Notes on a nanobody interface with a phosphoglycerate mutase family protein

Consider the chemical problem first. The target is a phosphoglycerate mutase family protein from an alphaproteobacterium, and the site on it is mixed: greasy side chains sit beside polar groups, exposed backbone and charges of both signs. A binder must cover the grease without leaving the polar groups unsatisfied. The binder here is a nanobody, a single antibody domain that makes contact mainly through three loops, CDR1, CDR2 and CDR3. Every structure and every outcome below is computed; none was measured in a laboratory.

The target's sequence: MVIPLLSHPFLFLRHGQTAANAANRIGGTTDDPLDRTGLAQAEAAARLLADRPLGAIWHSPLVRARQTALAVARVTGAPMRSLPGLAERNWGVWEGQDRAVLIREATPPGGEGPEAFRARIRAALAEITAPFPVLIVAHSGTARELHAVLTDVPFRRLGNAEAVEWRQDRDCHWICTKLSPDR
The starting nanobody's sequence: QVQLQESGGGLVQAGGSLRLSCAASGNTDDIYLMGWYRQAPGKERELVAGIFGDGSTRYADSVKGRFTISRDNAKNTVYLQMNSLKPEDTAVYYCAVRRLGTARGGGRKPYWGQGTQVTVSS

In silico complex, binder last:
């Protein structure tokens, strides 16, 4: 399998907050928009990334990811590309419920199991093409799967609108670095 | 689940050339990076050269212009052409491959070959 993304450093940005996030409810493929806090978070992420030369912004088709990507596109001028395969894991009948019911290793009725979700994300990564470098705007589940593709380091859940850089070191180990404003 | 067969090492005089090869067999479908590392006595193992699925390459600064990595996809084989060899290139050379993570596991540690000795005499 050829995945051109993996020969380049790239950025990943989790979408801003939604009402479901604020209520600690499972979002999945339910297409909630950013709430007021999420919009402010997206604008802050856009300012953080404003000076980054981006060839393109690839984003999940879900509205919360698209809105977040749009904030970055407005300040960077980079073209946006919607990629259906970057959508959050379909949690089926668990969507809308409290996150306490979530079992990552199980297949929720009407949803995706862990293997199907991983396969979908892998296929999506292979669709990302030049021009590089790219920003990927997607979800917590997408971030977890991308992390699992690249490294054995334990996954750390990203906050809403948190941006990270993925880059290989001199020995081609993948390193994930949280992006923060300089003080 | 990946087995690596290295060949091509040996003794050569400074200024000479060697060509290493490494054939990958077994579960090779998800290999995204193939490459060569080396370890000299008393030193840490370092990347020498790598080649990605899209054909893009990486080289250690110390070998740029002298070494060339290439791949035969049909044979799952990577080659390292080493020209203008120096005594400093003396090391055990290890083939390595990196696979994409699976649904059962996390990310990927490299799969390593057993190593082949390259000795460059003055």
């Amino acid at each position: 399998m050829v995945i051109p993304l993996l020969s380049h450093p790239f950025l990943f940005l989790r979408h801003g907050q939604t009402a479901a996030n604020a209520a600690n409810r499972i979002g999945g493929t339910t297409d909630d928009p950013l709430d007021r806090t999420g919009l402010a978070q997206a604008e802050a992420a856009a300012r953080l990334l404003a000076d980054r030369p981006l060839g393109a912004i690839w984003h999940s088709p879900l509205v919360r990811a698209r809105q977040t990507a749009l904030a970055v596109a407005r300040v960077t001028g980079a073209p946006m590309r919607s990629l259906p395969g970057l959508a959050e894991r379909n949690w089926g009948v668990w969507e809308g419920q409290d996150r306490a019911v979530l079992i990552r290793e199980a297949t929720p009725p009407g949803g995706e199991g862990p293997e199907a979700f991983r396969a979908r994300i892998r296929a999506a990564l292979a669709e990302i093409t030049a021009p590089f470098p790219v920003l990927i705007v997607a979800h917590s589940g997408t971030a977890r799967e991308l992390h699992a593709v690249l490294t054995d380091v334990p996954f750390r859940r990203l906050g809403n609108a948190e941006a990270v850089e993925w880059r290989q070191d001199r020995d081609c180990h993948w390193i994930c670095t949280k992006l923060s404003p300089d003080r | 689940q990946v087995q690596l067969q290295e060949s091509g090492g040996g003794l050569v005089q400074a200024g000479g050339s060697l060509r290493l090869s490494c054939a990958a067999s077994g579960n090779t479908d998800d290999i995204y990076l193939m490459g060569w590392y080396r370890q000299a006595p008393g030193k840490e193992r370092e990347l020498v050269a790598g080649i990605f699925g899209d054909g893009s390459t990486r080289y250690a600064d110390s070998v740029k212009g002298r070494f060339t990595i290439s791949r035969d996809n049909a044979k799952n084989t990577v080659y390292l052409q080493m020209n203008s060899l120096k005594p400093e290139d003396t090391a055990v050379y290890y083939c390595a491959v990196r696979r994409l993570g699976t649904a059962r596991g996390g990310g990927r540690k490299p799969y390593w070959g057993q190593g082949t000795q390259v000795t460059v005499s003055s």

Residues are numbered sequentially along each chain. In the starting model, CDR1's Tyr32 and Leu33 meet the target's Leu6 and Cys172, while Asp30 forms a salt bridge with its Arg122. CDR2's Phe52 covers Leu6, Ser7 and Gln168. In CDR3, Leu100 sits among Ile3, Arg122 and Val149. Each design below is compared with the incumbent, the best design so far.

The first design is L100W + R104S + R108M, all in CDR3. Leu100 rests against the target's Ile3, Arg122 and Val149; Arg104 grazes Arg118, and Arg108 grazes Leu150, Thr151 and Asp152. Where L100W + R104S + R108M is made, this binder's predicted affinity slips, and by a large margin, so the incumbent stays. Trp100 actually spreads further, reaching Met1, Leu6 and Leu125 as well, and Met108 lies against Val149 and Leu150, while Ser104 touches nothing steadily. The contacts don't explain the drop, though losing Arg108's positive charge near Asp152 may contribute.

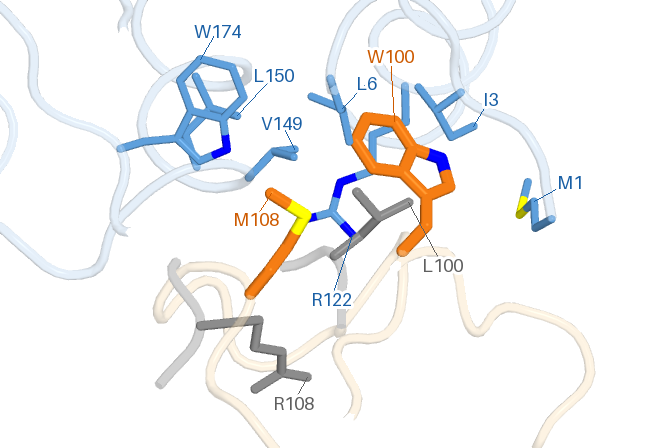
Close-up of L100W and R108M, with old side chains gray, new ones orange, and the target's Met1, Ile3, Leu6, Arg122, Val149, Leu150 and Trp174 blue. Here and below, any dashes link polar atoms that lie close in one sampled model; the text counts only contacts that most of the models share.

Next comes L33Y + L100S + R108T. The binder's Leu33, in CDR1, rests against the target's Cys172; Leu100 and Arg108 are as before. In the L33Y + L100S + R108T variant, recognition of the target is predicted to be far poorer than in the running best, which is kept. The model can't settle on a binding arrangement, so no new contacts can be read. Ser100 is small and polar, likely a poor replacement for Leu beside Ile3 and Val149.

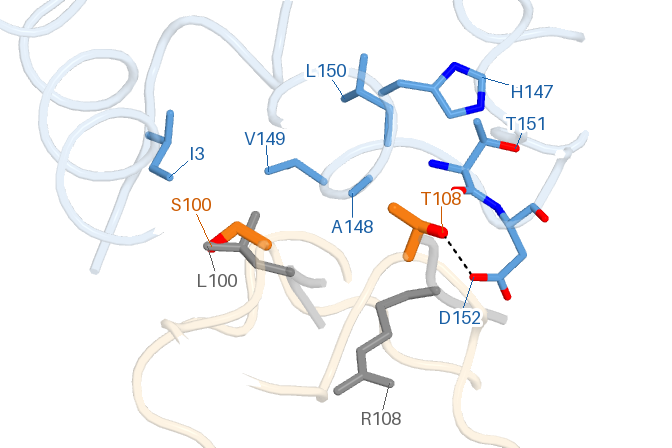
Close-up of L100S and R108T, with the target's Ile3, His147, Ala148, Val149, Leu150, Thr151 and Asp152.

Now S56F + G106S + G107A. The binder's Ser56, in CDR2, hydrogen-bonds to the target's Ser7. In CDR3, Gly106 brushes Asp152, and Gly107 hydrogen-bonds to Asp152 through its backbone. Here's my read on S56F + G106S + G107A: probably a plain loss in predicted affinity, so nothing is carried forward. Phe56 now lies against Ser7, Ser106 still only brushes Asp152, and Ala107 touches Asp152 without the backbone hydrogen bond. Elsewhere, Arg58 switches its hydrogen bond from the backbone of Ser7 to that of Asp169, and Leu100 gains Met1. Trading hydrogen bonds for plain contact with polar residues is a likely cost.

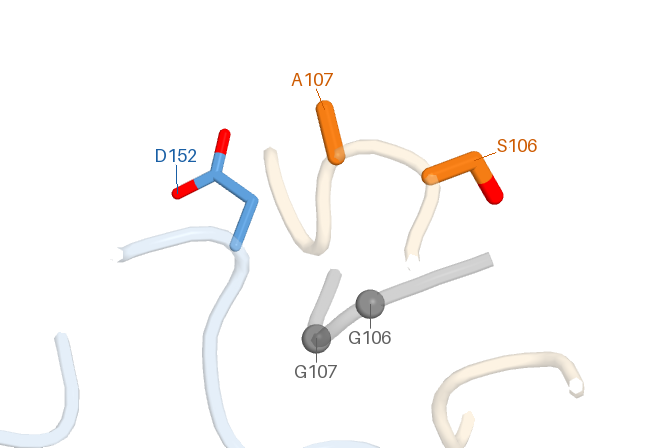
Close-up of G106S and G107A, the old binder laid onto the new pose, with the target's Asp152.

The next design is F52M + G53L + G107L. The binder's Phe52 covers the target's Leu6, Ser7 and Gln168; Gly53 brushes Val2; Gly107 holds Asp152 by its backbone. After F52M + G53L + G107L, the binder is predicted to hold on to the target much more loosely than the running best does, and the incumbent stands. The predicted complex is too uncertain to show what the new residues touch. One possible reason is that Met lacks the flat aromatic face of Phe.

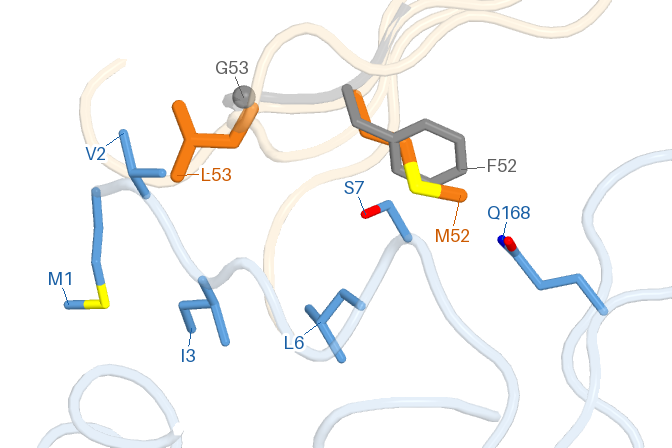
Close-up of F52M and G53L, the variant laid onto the earlier design's pose, with the target's Met1, Val2, Ile3, Leu6, Ser7 and Gln168.

Consider L33A + F52N + D54H. Leu33 touches the target's Cys172, Phe52 covers Leu6, Ser7 and Gln168, and Asp54 hydrogen-bonds to Ser7. Where L33A + F52N + D54H is made, this binder's predicted affinity slips badly; the incumbent is unchanged. Again the model finds no dependable placement. Ala33 and Asn52 both give up nonpolar surface, a plausible part of the loss.

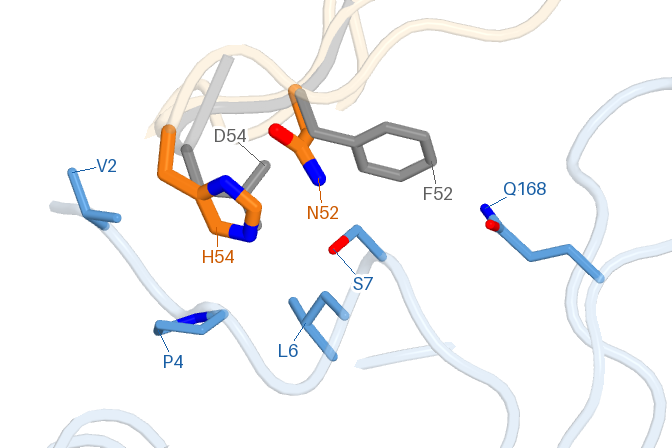
Close-up of F52N and D54H, the variant laid onto the earlier design's pose, with the target's Val2, Pro4, Leu6, Ser7 and Gln168.

Now F52Y + G53Y + R104P, starting from the same Phe52 contacts, with Gly53 brushing the target's Val2 and Arg104 brushing Arg118. In the F52Y + G53Y + R104P variant, recognition of the target is predicted to be about equal to that of the running best, so the incumbent is retained. Tyr52 keeps Phe52's contacts and adds a hydrogen bond to Gln168; Tyr53 rests on Val2; Pro104 still brushes Arg118. Leu47 and Arg98 gain Cys172, Arg58 again moves from Ser7 to Asp169, and Arg98 loses its hydrogen bond to His173. That loss may offset the gains.

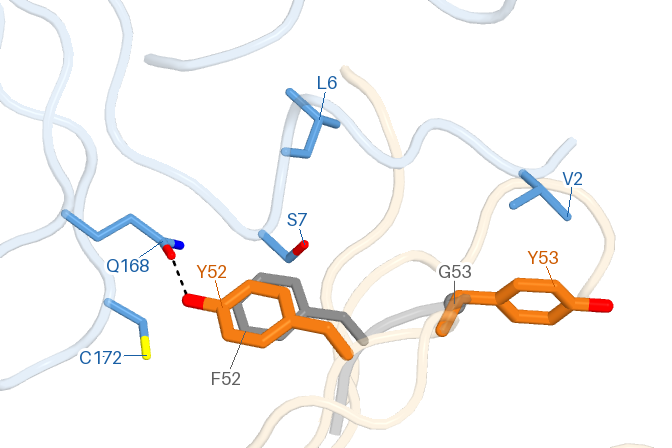
Close-up of F52Y and G53Y, with the target's Val2, Leu6, Ser7, Gln168 and Cys172.

The next substitutions are G53K + L100N + R108P. Gly53 brushes the target's Val2, Leu100 sits among Ile3, Arg122 and Val149, and Arg108 brushes Leu150, Thr151 and Asp152. Here's my read on G53K + L100N + R108P: probably a large loss in predicted affinity, and the incumbent survives. No trustworthy interface emerges. Asn100, like Ser100 earlier, puts a polar side chain where the neighbors are largely nonpolar, a likely mismatch.

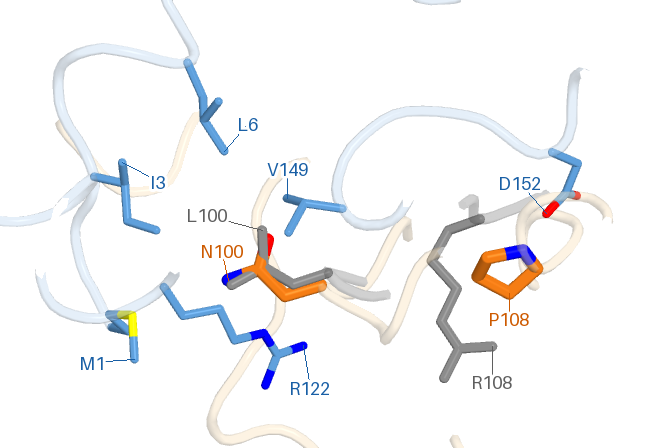
Close-up of L100N and R108P, the variant laid onto the earlier design's pose, with the target's Met1, Ile3, Leu6, Arg122, Val149 and Asp152.

Take F52L + R58Y + G105I. Phe52 covers the target's Leu6, Ser7 and Gln168; Arg58's side chain hydrogen-bonds to the backbone of Ser7; Gly105 has no steady contact. After F52L + R58Y + G105I, the binder is predicted to hold on to the target far more loosely than the running best does. The incumbent remains, and the new contacts can't be resolved. Leu52 is greasy but not aromatic, which may matter here as it may have for Met52.

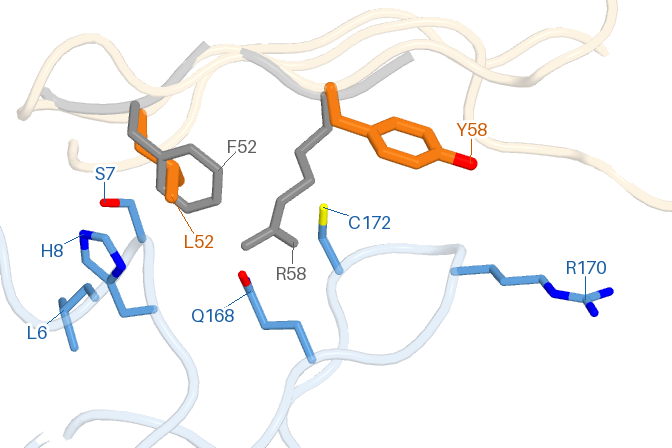
Close-up of F52L and R58Y, the variant laid onto the earlier design's pose, with the target's Leu6, Ser7, His8, Gln168, Arg170 and Cys172.

Then D29S + F52V + G107L. The binder's Asp29 brushes the target's Met1, Phe52 makes its usual contacts, and Gly107's backbone bonds to Asp152. Where D29S + F52V + G107L is made, this binder's predicted affinity slips heavily, and the incumbent holds its place. The modelled complex is unreliable, so the new contacts stay unknown. Val52 is smaller than Phe and has no ring, so lost coverage is a reasonable suspicion.

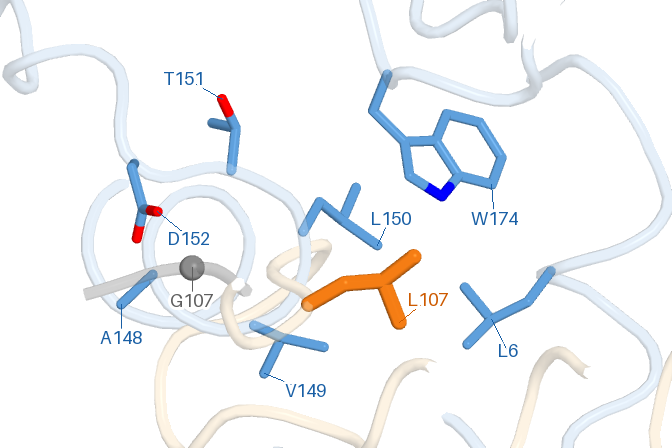
Close-up of G107L, the variant laid onto the earlier design's pose, with the target's Leu6, Ala148, Val149, Leu150, Thr151, Asp152 and Trp174.

Now F52W + R104Q + G105N. Phe52 covers the target's Leu6, Ser7 and Gln168, Arg104 brushes Arg118, and Gly105 touches nothing steadily. In the F52W + R104Q + G105N variant, recognition of the target is predicted to be improved over the running best, and all three substitutions are carried forward. Trp52 hydrogen-bonds to the backbone of Leu6 and to Gln168, and lies against Ser7, Gln168 and Cys172. Gln104 hydrogen-bonds to Glu115; Asn105 remains without contact. Asp30 and Ile31 gain Met1, and Arg58 shifts from Ser7 to Asp169. Trp combines a broad aromatic face with a polar group, which probably suits this mixed patch.

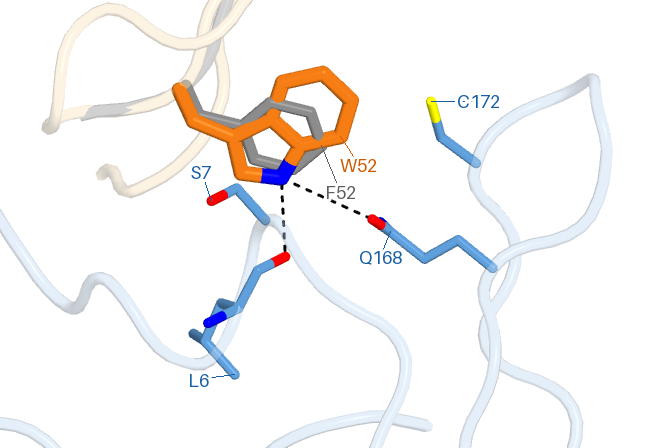
Close-up of F52W, with the target's Leu6, Ser7, Gln168 and Cys172.

On this new incumbent, consider L33F + G53S + A103F. Leu33 touches the target's Cys172, Gly53 brushes Met1 and Val2, and Ala103 touches Glu115. Here's my read on L33F + G53S + A103F: probably a gain in predicted affinity, so this becomes the incumbent. Phe33 keeps Cys172, Ser53's side chain hydrogen-bonds to the backbone of Ile3, and Phe103 spreads over Pro114, Glu115 and Arg118. Asp29 takes up a backbone pairing with Met1 as Ile31 gives one up; Asp54 gains Pro4 and Lys109 gains Asp152, while Asp30 and Leu100 lose Met1. The added hydrogen bond and aromatic surface may both help; the bundle can't separate them.

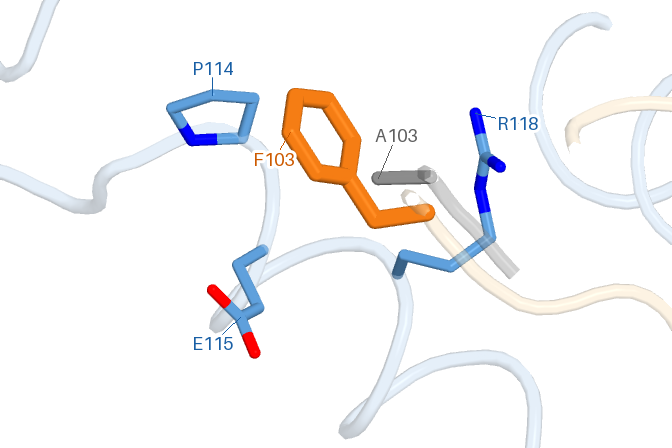
Close-up of A103F, with the target's Pro114, Glu115 and Arg118.

Next is Y32L + R98M + F103I. Tyr32 lies against the target's Leu6 and hydrogen-bonds to Trp174. Arg98 hydrogen-bonds to His173 and to the backbone of Cys172, and Phe103 covers Pro114, Glu115 and Arg118. After Y32L + R98M + F103I, the binder is predicted to hold on to the target much more loosely than the running best does, and the incumbent stays. No clear interface is modelled. Leu32 and Met98 can't replace the side-chain hydrogen bonds, a likely cost.

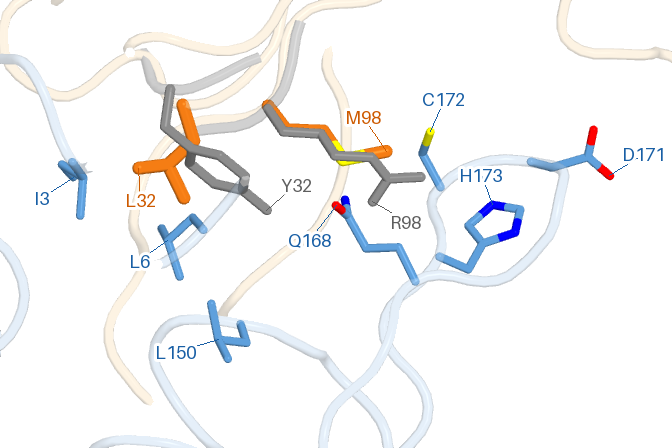
Close-up of Y32L and R98M, the variant laid onto the earlier design's pose, with the target's Ile3, Leu6, Leu150, Gln168, Asp171, Cys172 and His173.

Consider S56I + G101V + K109R. Ser56 now only brushes the target's Ser7. Gly101 makes backbone hydrogen bonds to Arg122 and Val149, and Lys109 forms a salt bridge with Asp152. Where S56I + G101V + K109R is made, this binder's predicted affinity slips sharply; none of it is kept. The model offers no firm pose. K109R preserves the positive charge, so the bulk added at Gly101 is one suspect.

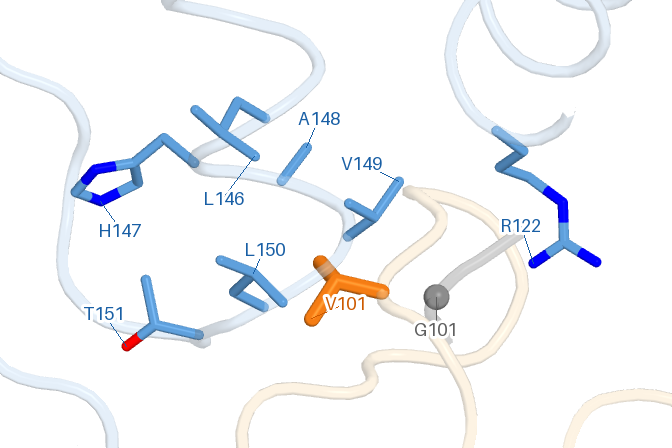
Close-up of G101V, the variant laid onto the earlier design's pose, with the target's Arg122, Leu146, His147, Ala148, Val149, Leu150 and Thr151.

Now S53I + R58W + G101V. Ser53 and Arg58 hydrogen-bond through their side chains to the target's backbone, at Ile3 and Asp169 respectively; Arg58 also touches Cys172, and Gly101 has its two backbone bonds. In the S53I + R58W + G101V variant, recognition of the target is predicted to be far poorer than in the running best, which remains. The arrangement is again unresolved. Ile53 can't make Ser53's side-chain hydrogen bond, one likely loss among three changes.

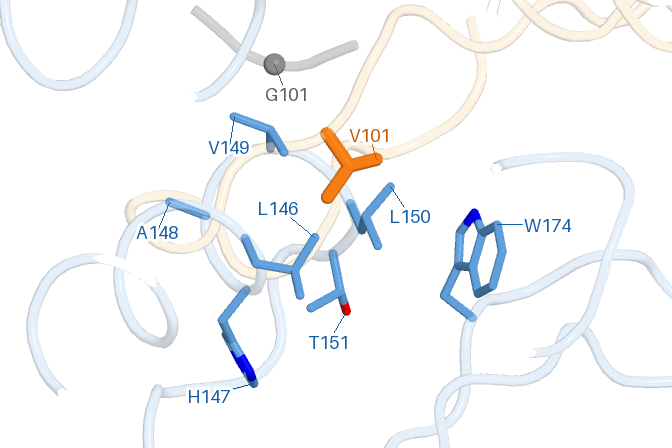
Close-up of G101V, the variant laid onto the earlier design's pose, with the target's Leu146, His147, Ala148, Val149, Leu150, Thr151 and Trp174.

The next design is R98N + F103D + Q104K. Arg98 bonds to the target's His173 and the backbone of Cys172, Phe103 covers Pro114, Glu115 and Arg118, and Gln104 now just brushes Glu115. Here's my read on R98N + F103D + Q104K: probably a large loss in predicted affinity, with the incumbent unchanged. The predicted pose is too vague to interpret. Asn98 is shorter and uncharged, so it may not reach Arg98's partners.

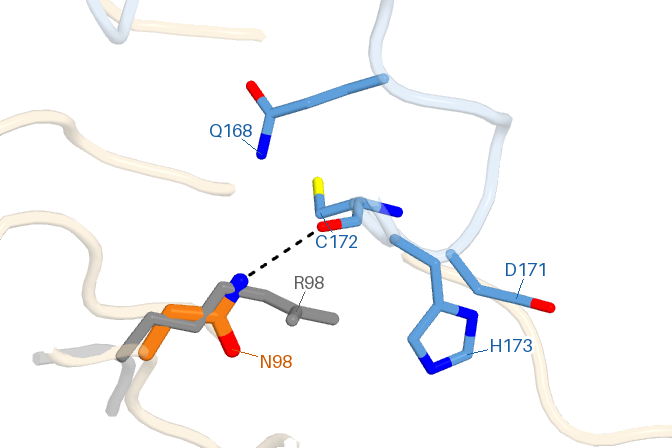
Close-up of R98N, with the target's Gln168, Asp171, Cys172 and His173.

Consider D29Y + F103D + K109R. Asp29 pairs with the target's Met1 backbone to backbone, Phe103 covers Pro114, Glu115 and Arg118, and Lys109 has its salt bridge with Asp152. After D29Y + F103D + K109R, the binder is predicted to hold on to the target more tightly than the running best does, and all three substitutions are carried forward. Tyr29 keeps the pairing and adds side-chain contact with Met1. Asp103 only brushes Arg118 and Arg122, and Arg109 keeps the salt bridge. Tyr32 gains Ile3, Leu47 gains contact with Asp171, and Arg108 gains a backbone pairing with Ala148; Asp30 loses its salt bridge with Arg122, and Arg98 loses its contacts with Cys172's backbone and the face of His173. Tyr29's added surface against Met1 is a plausible contributor.

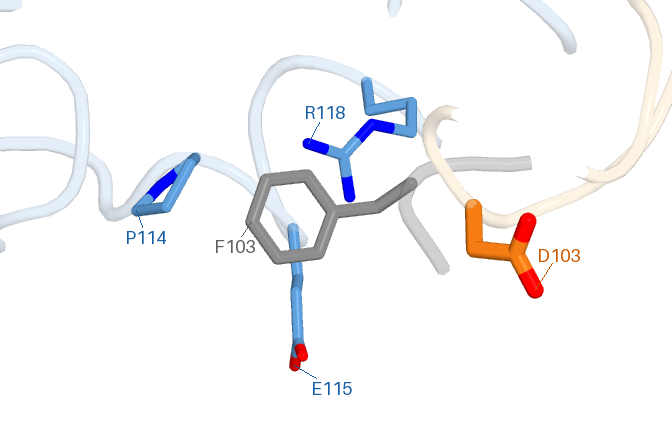
Close-up of F103D, with the target's Pro114, Glu115 and Arg118.

From this incumbent, take Y32L + T102A + Q104V. Tyr32 lies against the target's Ile3 and Leu6 and hydrogen-bonds to Trp174; Thr102 brushes Arg118 and Arg122; Gln104 brushes Arg118. Where Y32L + T102A + Q104V is made, this binder's predicted affinity slips by a large margin, so the incumbent stands. No reliable contacts can be listed. Leu32 stays greasy but can't hydrogen-bond to Trp174, which may explain part of the fall.

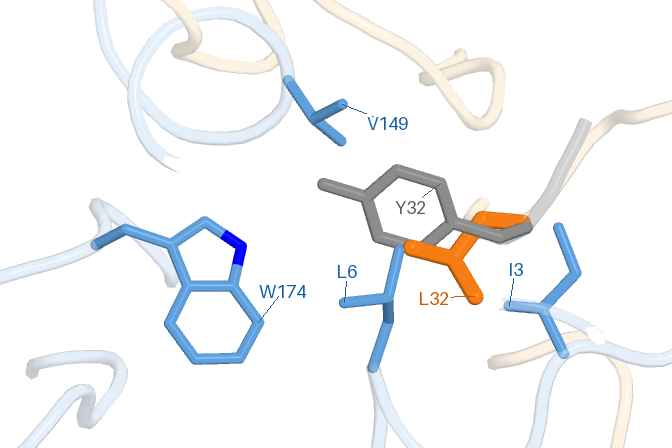
Close-up of Y32L, the variant laid onto the earlier design's pose, with the target's Ile3, Leu6, Val149 and Trp174.

Now S53D + S56G + G101D. Ser53 hydrogen-bonds to the backbone of the target's Ile3, Ser56 brushes Ser7, and Gly101's backbone bonds to Arg122. In the S53D + S56G + G101D variant, recognition of the target is predicted to be far poorer than in the running best, which is kept. The modelled interface is not dependable. As with G101V, a side chain replaces Gly101's hydrogen, and that may disturb the loop.

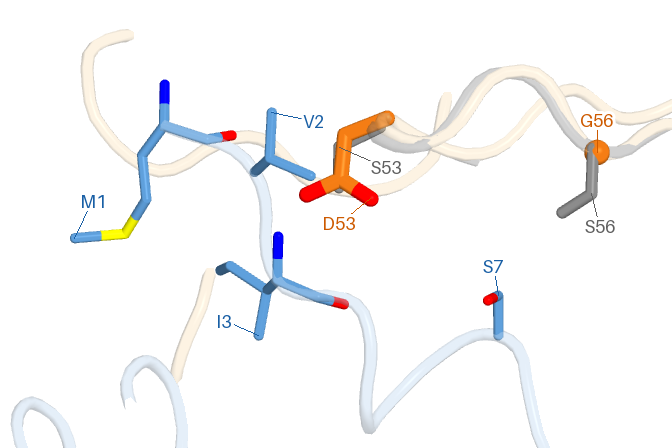
Close-up of S53D and S56G, the variant laid onto the earlier design's pose, with the target's Met1, Val2, Ile3 and Ser7.

The overall best is therefore the design that gained D29Y + F103D + K109R, on top of F52W, L33F, G53S, R104Q and G105N. It is predicted to bind far better than the start, with a confidently modelled interface.

The final nanobody's sequence: QVQLQESGGGLVQAGGSLRLSCAASGNTYDIYFMGWYRQAPGKERELVAGIWSDGSTRYADSVKGRFTISRDNAKNTVYLQMNSLKPEDTAVYYCAVRRLGTDQNGGRRPYWGQGTQVTVSS

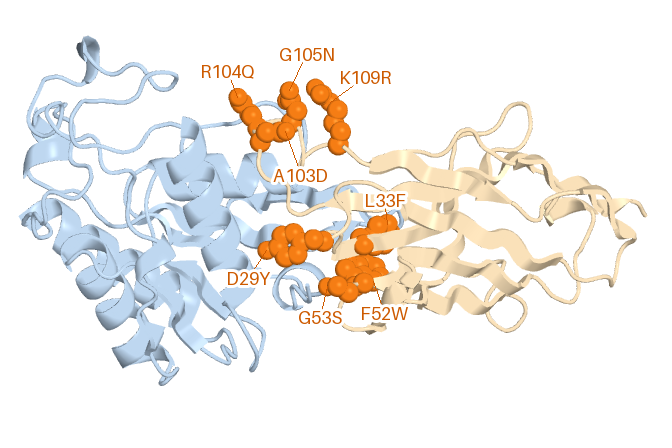
The whole final complex, target pale blue and binder pale orange, with side chains that differ from the start as orange spheres.

What does this target want from a binder? The predictions favor a broad aromatic at position 52, ideally one that can also hydrogen-bond: Trp sits in an improved design, Tyr in an equal one, and Met, Asn, Leu and Val only in much poorer ones. They favor Tyr32, for the target's Ile3, Leu6 and Trp174, and Phe33 beside Cys172. Keep Leu100 against Ile3 and Val149; Trp, Ser and Asn there all came with large losses. Ser53 suits the backbone of Ile3, and Tyr29 suits Met1.

At the charged edge, keep Arg108 and a positive residue at 109, near Asp152. Keep Arg58 for its bond to the backbone of Asp169. Leave Gly101 and Gly107 alone, since every substitution tried there came with a predicted loss. Position 103 is less settled: F103D appears in both a much poorer design and an improved one, so its partners matter. These substitutions came in groups of three, so treat each preference as a strong hint, not an isolated effect.